# Design review: a minibinder for an Activator of Hsp90 ATPase homologue

The target was the Activator of Hsp90 ATPase homologue 1/2-like C-terminal domain-containing protein from Alteromonadales.

Target sequence: MSNNIDSIVREVTFNAPIEQVWKAITCPEEIQLWFGSAASFELQQGEQGYFEWEEECEGRFAMRIETVSPPNYFAWRWMYQQDAVFDEATSTLVEWALTSTQSGGTQLTLTESGFAQTKHKQDNVKGWQQELADLEHYLN

Starting binder sequence: SEAEERREKEEVLRGVMMEVAVKRLGMSEGEADELISKMLSRMSLRVLRRFAKEYLESPEGADEVRDQFTKIIARLAKQ

Predicted starting complex, target first:
């Protein structure tokens, strides 16, 4: 029987304009300045890459770009198991949705879905809290 | 304190970032200083620790950090 594990959903608003937020979350060179890992990927649907964590779990976490719709929507799938070959069936989906605000800023919604294990979700709830705080620092 | 730790980490990283920007990428000191100060102010202490730890722990780590900042700075300088 499958477990019904809810998605992670986070909403953040930035003063930064949407094009700046888009670069911050899609350009690996910028990602590495706020995200807790090294990042290596080509920004094109279907391309595989990785994030490499240093402190909590040493190793690479394979990812695949799912959708790139500038400047509004970016999605990837990634593995929970370090150093595993990418496998869609066990990966989770991370979605970034951006819209401009009337004041010229950006509304961001982060969603991660498809968790098969409660511990995986619990780890990533803590992880996203930290990563999004660093993104706020980076953009503000 | 965290403020003191931040200053210490920034000092280490500013040195390697300036070296790369000027010597590897040919940036003027003024251009490099402006970009690097902006980069450092936008990095959290957690991110500063990651780079500084790798830089300080081994010669191989230091080379990797130089290579990482070479790519990052080259990309950001084009903006």
């Amino acid at each position: 029987m499958s477990n019904n594990i809810d998605s992670i959903v986070r909403e953040v608003t930035f003063n930064a304009p949407i094009e700046q937020v888009w670069k911050a979350i899609t350009c690996p060179e910028e990602i590495q300045l706020w995200f807790g890992s090294a990042a290596s990927f080509e920004l094109q649907q279907g391309e595989q890459g990785y994030f490499e964590w240093e402190e909590e779990c040493e190793g690479r976490f394979a990812m695949r770009i799912e959708t790139v719709s500038p400047p509004n929507y970016f999605a990837w799938r990634w593995m929970y198991q370090q150093d595993a070959v990418f496998d869609e069936a066990t990966s989770t989906l991370v979605e970034w949705a951006l819209t401009s605000t009337q004041s010229g800023g950006t509304q961001l919604t982060l969603t991660e879905s498809g968790f098969a294990q409660t511990k995986h979700k619990q780890d990533n709830v803590k992880g996203w809290q930290q990563e999004l705080a660093d993104l706020e620092h980076y953009l503000n | 304190s965290e403020a003191e730790e931040r200053r210490e980490k920034e000092e280490v990283l500013r040195g390697v970032m300036m070296e790369v920007a000027v010597k590897r990428l040919g940036m003027s000191e003024g251009e490099a200083d402006e970009l690097i100060s902006k980069m450092l102010s936008r990095m959290s202490l957690r991110v500063l620790r990651r780079f500084a730890k790798e830089y300080l722990e081994s010669p191989e780590g230091a080379d990797e950090v130089r290579d990482q900042f070479t790519k990052i700075i080259a990309r950001l300088a084009k903006q």

Every structure and outcome described here was computed, and none was measured in an assay.

## The binder's fourth helix

The first variant put methionine in place of both Ala52, which had no lasting target contact, and Leu76, which rested against the target's Glu30. In silico, its affinity improved over the starting design, and it became the parent sequence. Met52 stayed clear of the target, while Met76 reached the target's Leu33 as well as Glu30. The extra hydrophobic contact may have helped, but neither substitution could be credited alone.

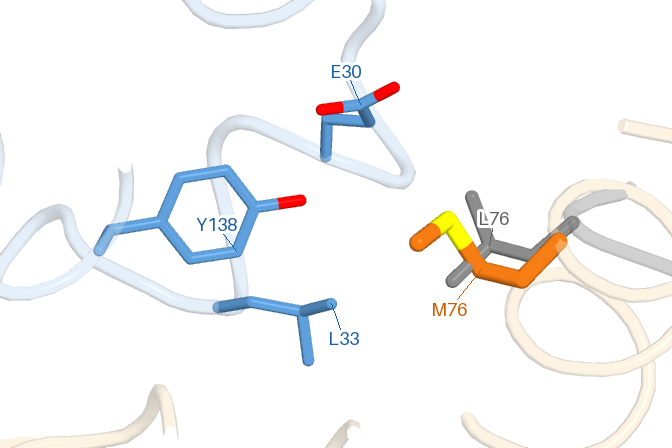
Methionine in place of Leu76 beside the target's Glu30, Leu33 and Tyr138, with the old side chain gray, the new one orange and target residues blue. Here and below, any dashes link polar atoms that lie close in one sampled model; the text counts only contacts that most of the models share.

Next came glutamate in place of Arg75, which lay against the target's Cys27 and Glu29. This was predicted to raise binding and was carried forward. Glu75 kept both contacts and formed a salt bridge with the target's Lys23, at the price of a like charge near Glu29. With favorable and unfavorable charges side by side, the contacts did not settle the cause of the gain.

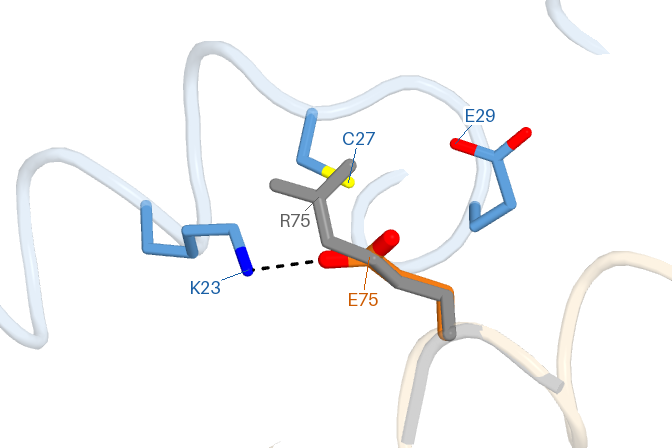
Glutamate in place of Arg75, with the target's Lys23, Cys27 and Glu29.

## The central loop and the start of the third helix

The following variant had serine in place of Met43 and tryptophan in place of Val47. Both old residues touched the target's Leu33, and Val47 also met Trp34. Set against the parent sequence, its modelled binding was far inferior, and it was dropped. Ser43 only grazed the target, and Trp47 lay on Gln32 and Leu33 without reaching Trp34. Lost hydrophobic cover, excess bulk or both could have been responsible.

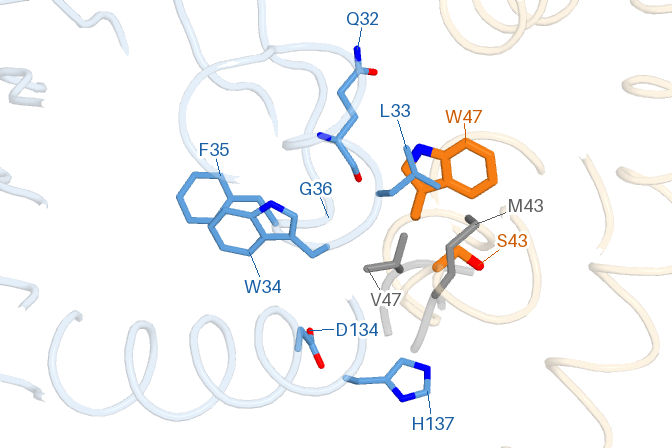
Serine in place of Met43 and tryptophan in place of Val47, with target residues including Gln32, Leu33, Trp34 and His137.

Glutamate was then tried in place of Arg46, which hydrogen-bonded to the backbone of the target's Trp34 and formed salt bridges with Glu131 and Asp134. According to the structural model, this greatly decreased binding, so the arginine stayed. Glu46 lost all those interactions and sat close to Asp134. This acidic patch most likely needed a positive partner and repelled a negative one.

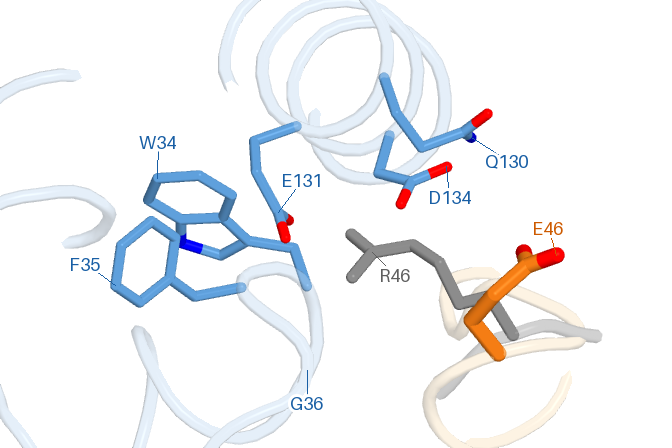
Glutamate in place of Arg46, with target residues including Trp34, Glu131 and Asp134.

Another variant combined serine in place of Val47, still against the target's Leu33 and Trp34, with glutamate in place of Gln68, which only brushed Gln32 and Ala38. The predicted interaction was reinforced, and both substitutions entered the parent sequence. Ser47 hydrogen-bonded to the target's backbone at Gln32, Leu33, Trp34 and Gly36, while Glu68 remained peripheral. The binder's Ser44 also gained backbone bonds to Leu33 and Trp34, although Ser44 and Arg46 lost their polar links to Asp134. A small hydroxyl side chain plausibly let the binder settle against exposed backbone, but the pairing left this unproven.

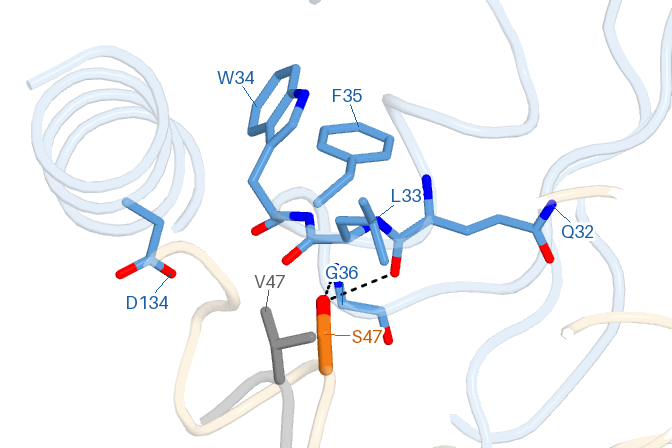
Serine in place of Val47, with the target's stretch from Gln32 to Gly36, and Asp134.

## Around the target's Gln32 and Leu33

Leucine was restored in place of Met76, which touched the target's Glu30 and Leu33. Predicted affinity showed no real departure from the parent sequence, which kept methionine. Leu76 touched only Glu30, suggesting that the reach to Leu33 was dispensable in this background.

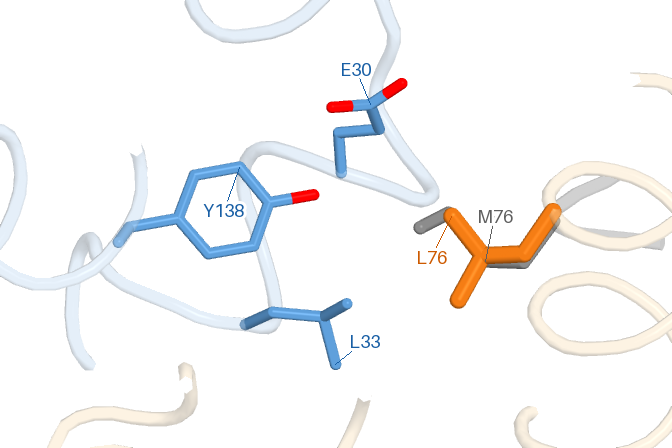
Leucine in place of Met76, with the target's Glu30, Leu33 and Tyr138.

Phenylalanine in place of Ser47, the residue bonded to the target's backbone, came together with threonine in place of Phe51, which skimmed Gln32. The variant's computed affinity declined steeply, and it was discarded. Phe47 lay against the target's Gln32 and Leu33 without the serine's hydrogen bonds, and Thr51 made no persistent contact. As with tryptophan, a ring at position 47 probably fitted poorly, though each time a second substitution could have shared the blame.

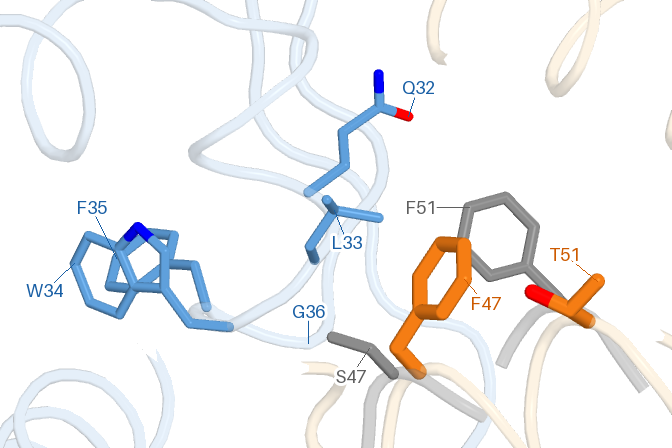
Phenylalanine in place of Ser47 and threonine in place of Phe51, with the target's Gln32 through Gly36.

Two reversions followed: alanine in place of Met52, which was away from the target, and glutamine in place of Glu68, which lightly touched Gln32 and Ala38. They were predicted to leave binding intact, and the parent sequence was unchanged. Ala52 made no contact, and Gln68 only brushed Gln32. This pointed to Ser47 as the likelier source of the gain it had shared with Glu68.

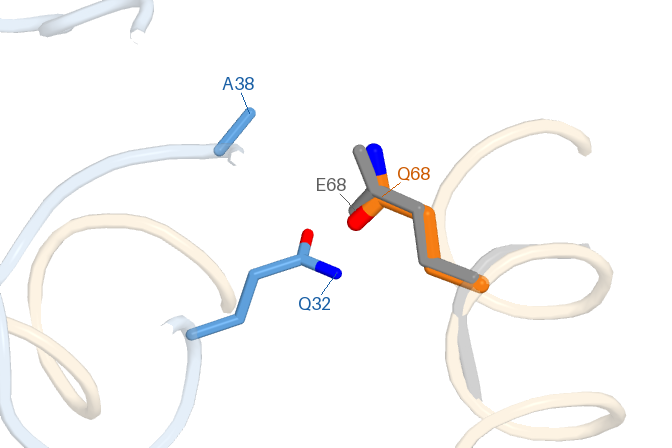
Glutamine in place of Glu68, with the target's Gln32 and Ala38.

Phenylalanine was tested in place of Met43, which rested on the target's Leu33. Its modelled binding was inferior to that of the parent sequence, so methionine stayed. Phe43 still touched Leu33, but the binder's Met39 and Met76 no longer did. The rigid ring may have disrupted a cluster that flexible methionine accommodated.

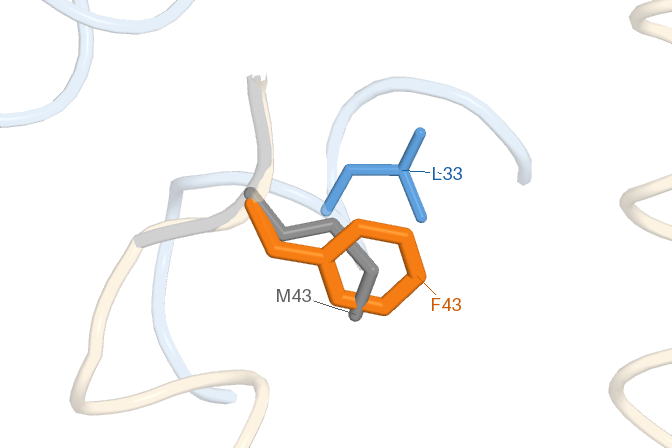
Phenylalanine in place of Met43, with the target's Leu33.

Arginine then went in place of Ser44, which bonded to the target's backbone at Leu33 and Trp34 and nestled against Trp34 and Asp134. In the model, binding decreased sharply, and the variant was set aside. Arg44 formed a salt bridge with Asp134 and touched His137, but its backbone bonds disappeared, as did Ser47's bonds to Gln32 and Trp34. The long side chain apparently spoiled a close fit that was worth more than the charge pair.

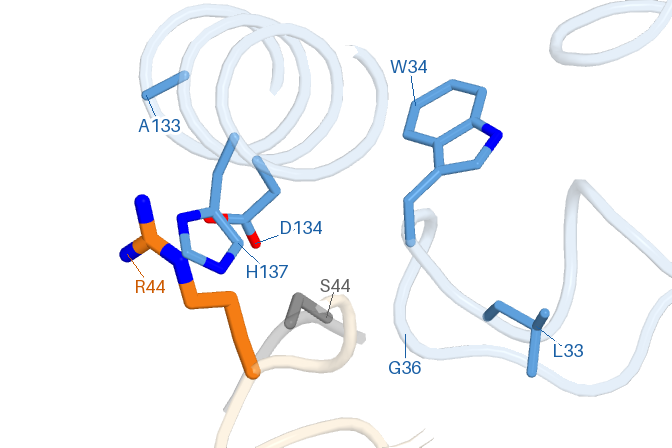
Arginine in place of Ser44, with target residues including Leu33, Trp34, Asp134 and His137.

## The rim and outlying positions

One variant paired asparagine in place of Phe51, in slight contact with the target's Gln32, with arginine in place of Lys53, which lay along the target's Glu54 and bonded to its backbone. The predicted interaction was undermined, and neither substitution was kept. Arg53 retained the backbone bond and leaned toward the target's Glu55, Asn51 had no stable contact, and Ser47 lost its bond to Trp34. Phe51 might have supported the binder's own fold, but the two effects could not be separated.

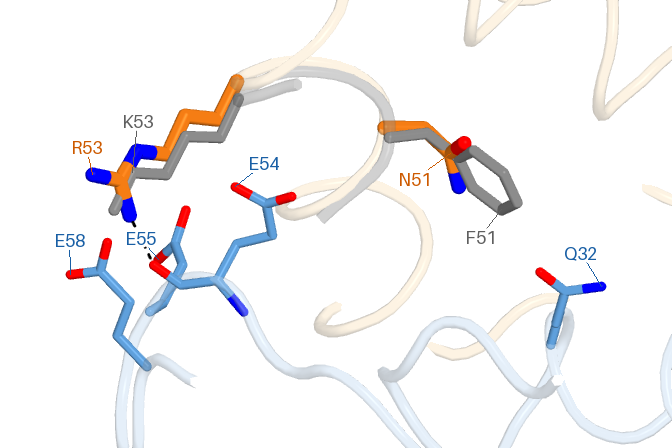
Asparagine in place of Phe51 and arginine in place of Lys53, with the target's Gln32, Glu54, Glu55 and Glu58.

Methionine in place of Lys53, beside the target's Glu54, was combined with lysine in place of Glu75, which paired with Lys23 and touched Cys27 and Glu29. Predicted affinity showed no clear change, and the parent sequence stood. Met53 lay against the target's Glu54 and Glu55, while Lys75 kept Cys27 and Glu29 without the salt bridge. Unless the substitutions offset each other, that bridge was not essential, leaving glutamate's earlier advantage over arginine unexplained.

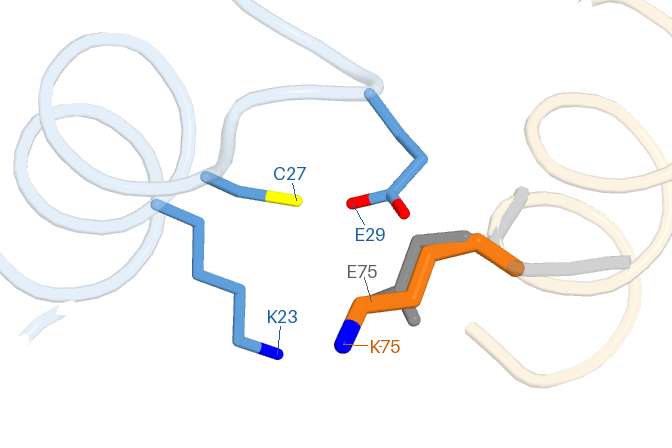
Lysine in place of Glu75, with the target's Lys23, Cys27 and Glu29.

Histidine was placed at the site of Lys71, which grazed the target's Glu29, and glutamate in place of Gln79, which hydrogen-bonded to Glu30. In silico, affinity was on par with the parent sequence, and neither was adopted. His71 stayed marginal and Glu79 lost contact, so the bond at the chain's end probably contributed little.

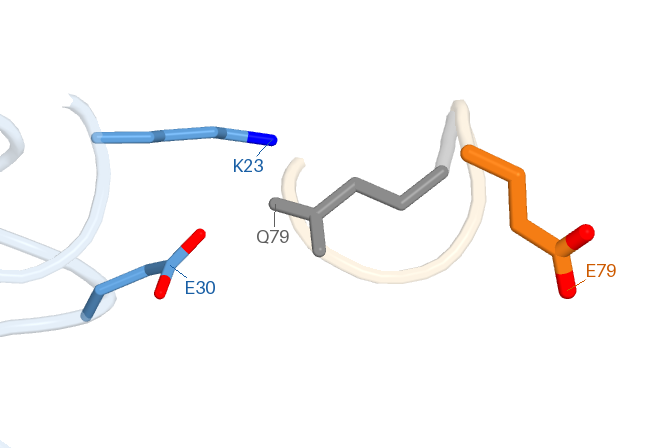
Glutamate in place of Gln79, with the target's Lys23 and Glu30.

Isoleucine in place of Val20 altered a first-helix position with no lasting target contact. It was predicted to leave binding intact and was not retained. Ile20 was also clear of the target, which likely explained the result.

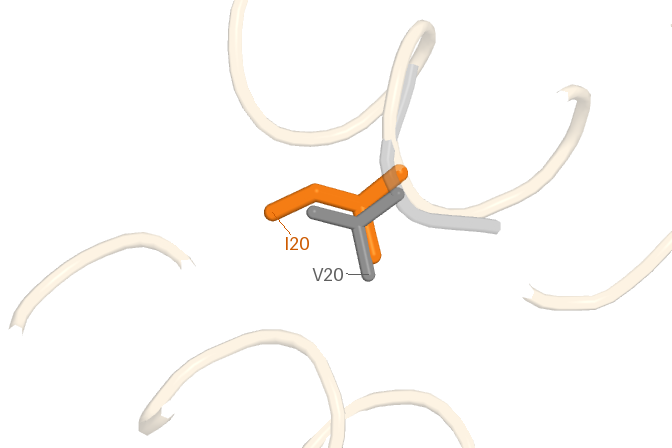
Isoleucine in place of Val20, with no target residue close enough to be drawn.

Valine was tried in place of Met76, the contact for the target's Glu30 and Leu33. Modelled binding was indistinguishable from that of the parent sequence, which again kept methionine. Val76 scarcely reached Leu33, so the position appeared tolerant of different aliphatic sizes.

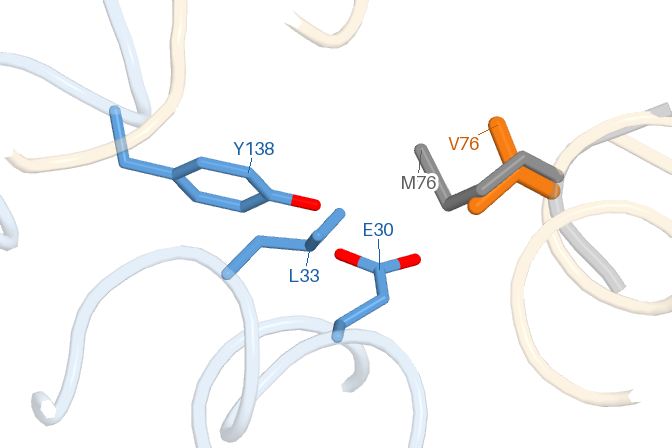
Valine in place of Met76, with the target's Glu30, Leu33 and Tyr138.

Lysine went in place of both Arg46, which touched the target's Gln130 and paired with Glu131, and Arg49, which brushed Glu55. According to the structural model, binding was essentially unaffected, and the arginines stayed. Lys46 preserved the Glu131 salt bridge and Lys49 remained peripheral. Together with the glutamate result, this suggested that position 46 depended on positive charge more than on arginine's shape.

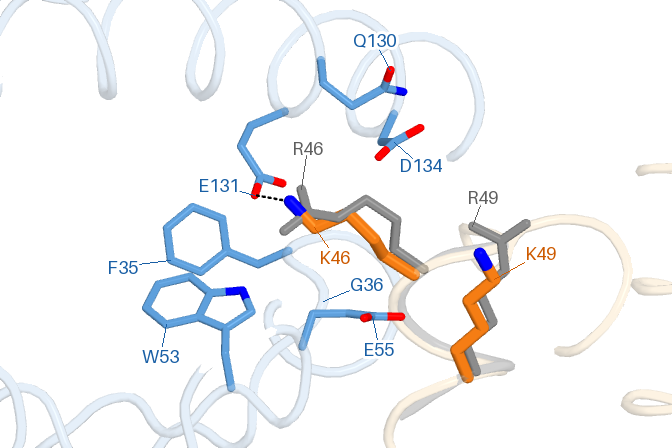
Lysine in place of Arg46 and Arg49, with target residues including Glu55, Gln130, Glu131 and Asp134.

## The resulting design and what the predictions favored

The best design carried Ser47, Met52, Glu68, Glu75 and Met76. Its interface was confidently modelled, and its predicted binding was far better than that of the starting design.

Final binder sequence: SEAEERREKEEVLRGVMMEVAVKRLGMSEGEADELISKMLSRMSLRSLRRFMKEYLESPEGADEVRDEFTKIIAEMAKQ

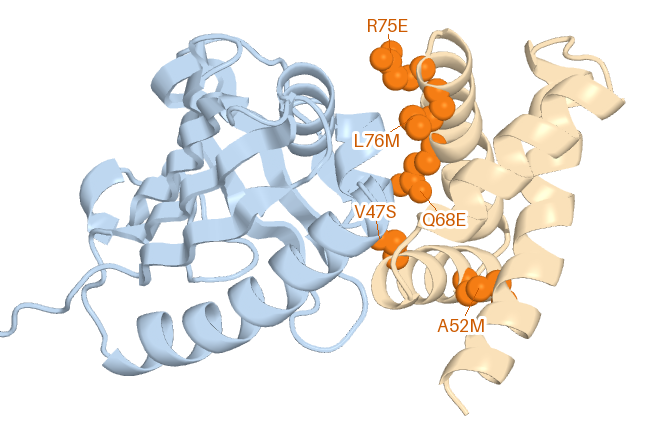
The final complex, with the target pale blue, the binder pale orange and side chains that differ from the start as orange spheres.

The predictions favored a close fit to the target's backbone from Gln32 to Gly36, made by small hydrogen-bonding serines at binder positions 44 and 47. They also favored a positive residue at 46, facing the target's Glu131, and flexible methionine at 43, covering Leu33 alongside the binder's Met39 and Ile72. The binder's Ser41 and Arg42 contacted the target's His137 and Tyr138 but were never varied.

The rim was more forgiving. Position 76 accepted methionine, leucine or valine. At 75, glutamate was favored over arginine, though lysine was tolerated in a paired variant. Positions 20, 49, 52, 68, 71 and 79 showed little preference among the residues tried.

The clearest things to avoid were an acid at 46, arginine at 44 and phenylalanine at 43. On the weaker evidence of paired substitutions, the predictions also disfavored aromatic bulk at 47 and small polar residues in place of Met43 or Phe51.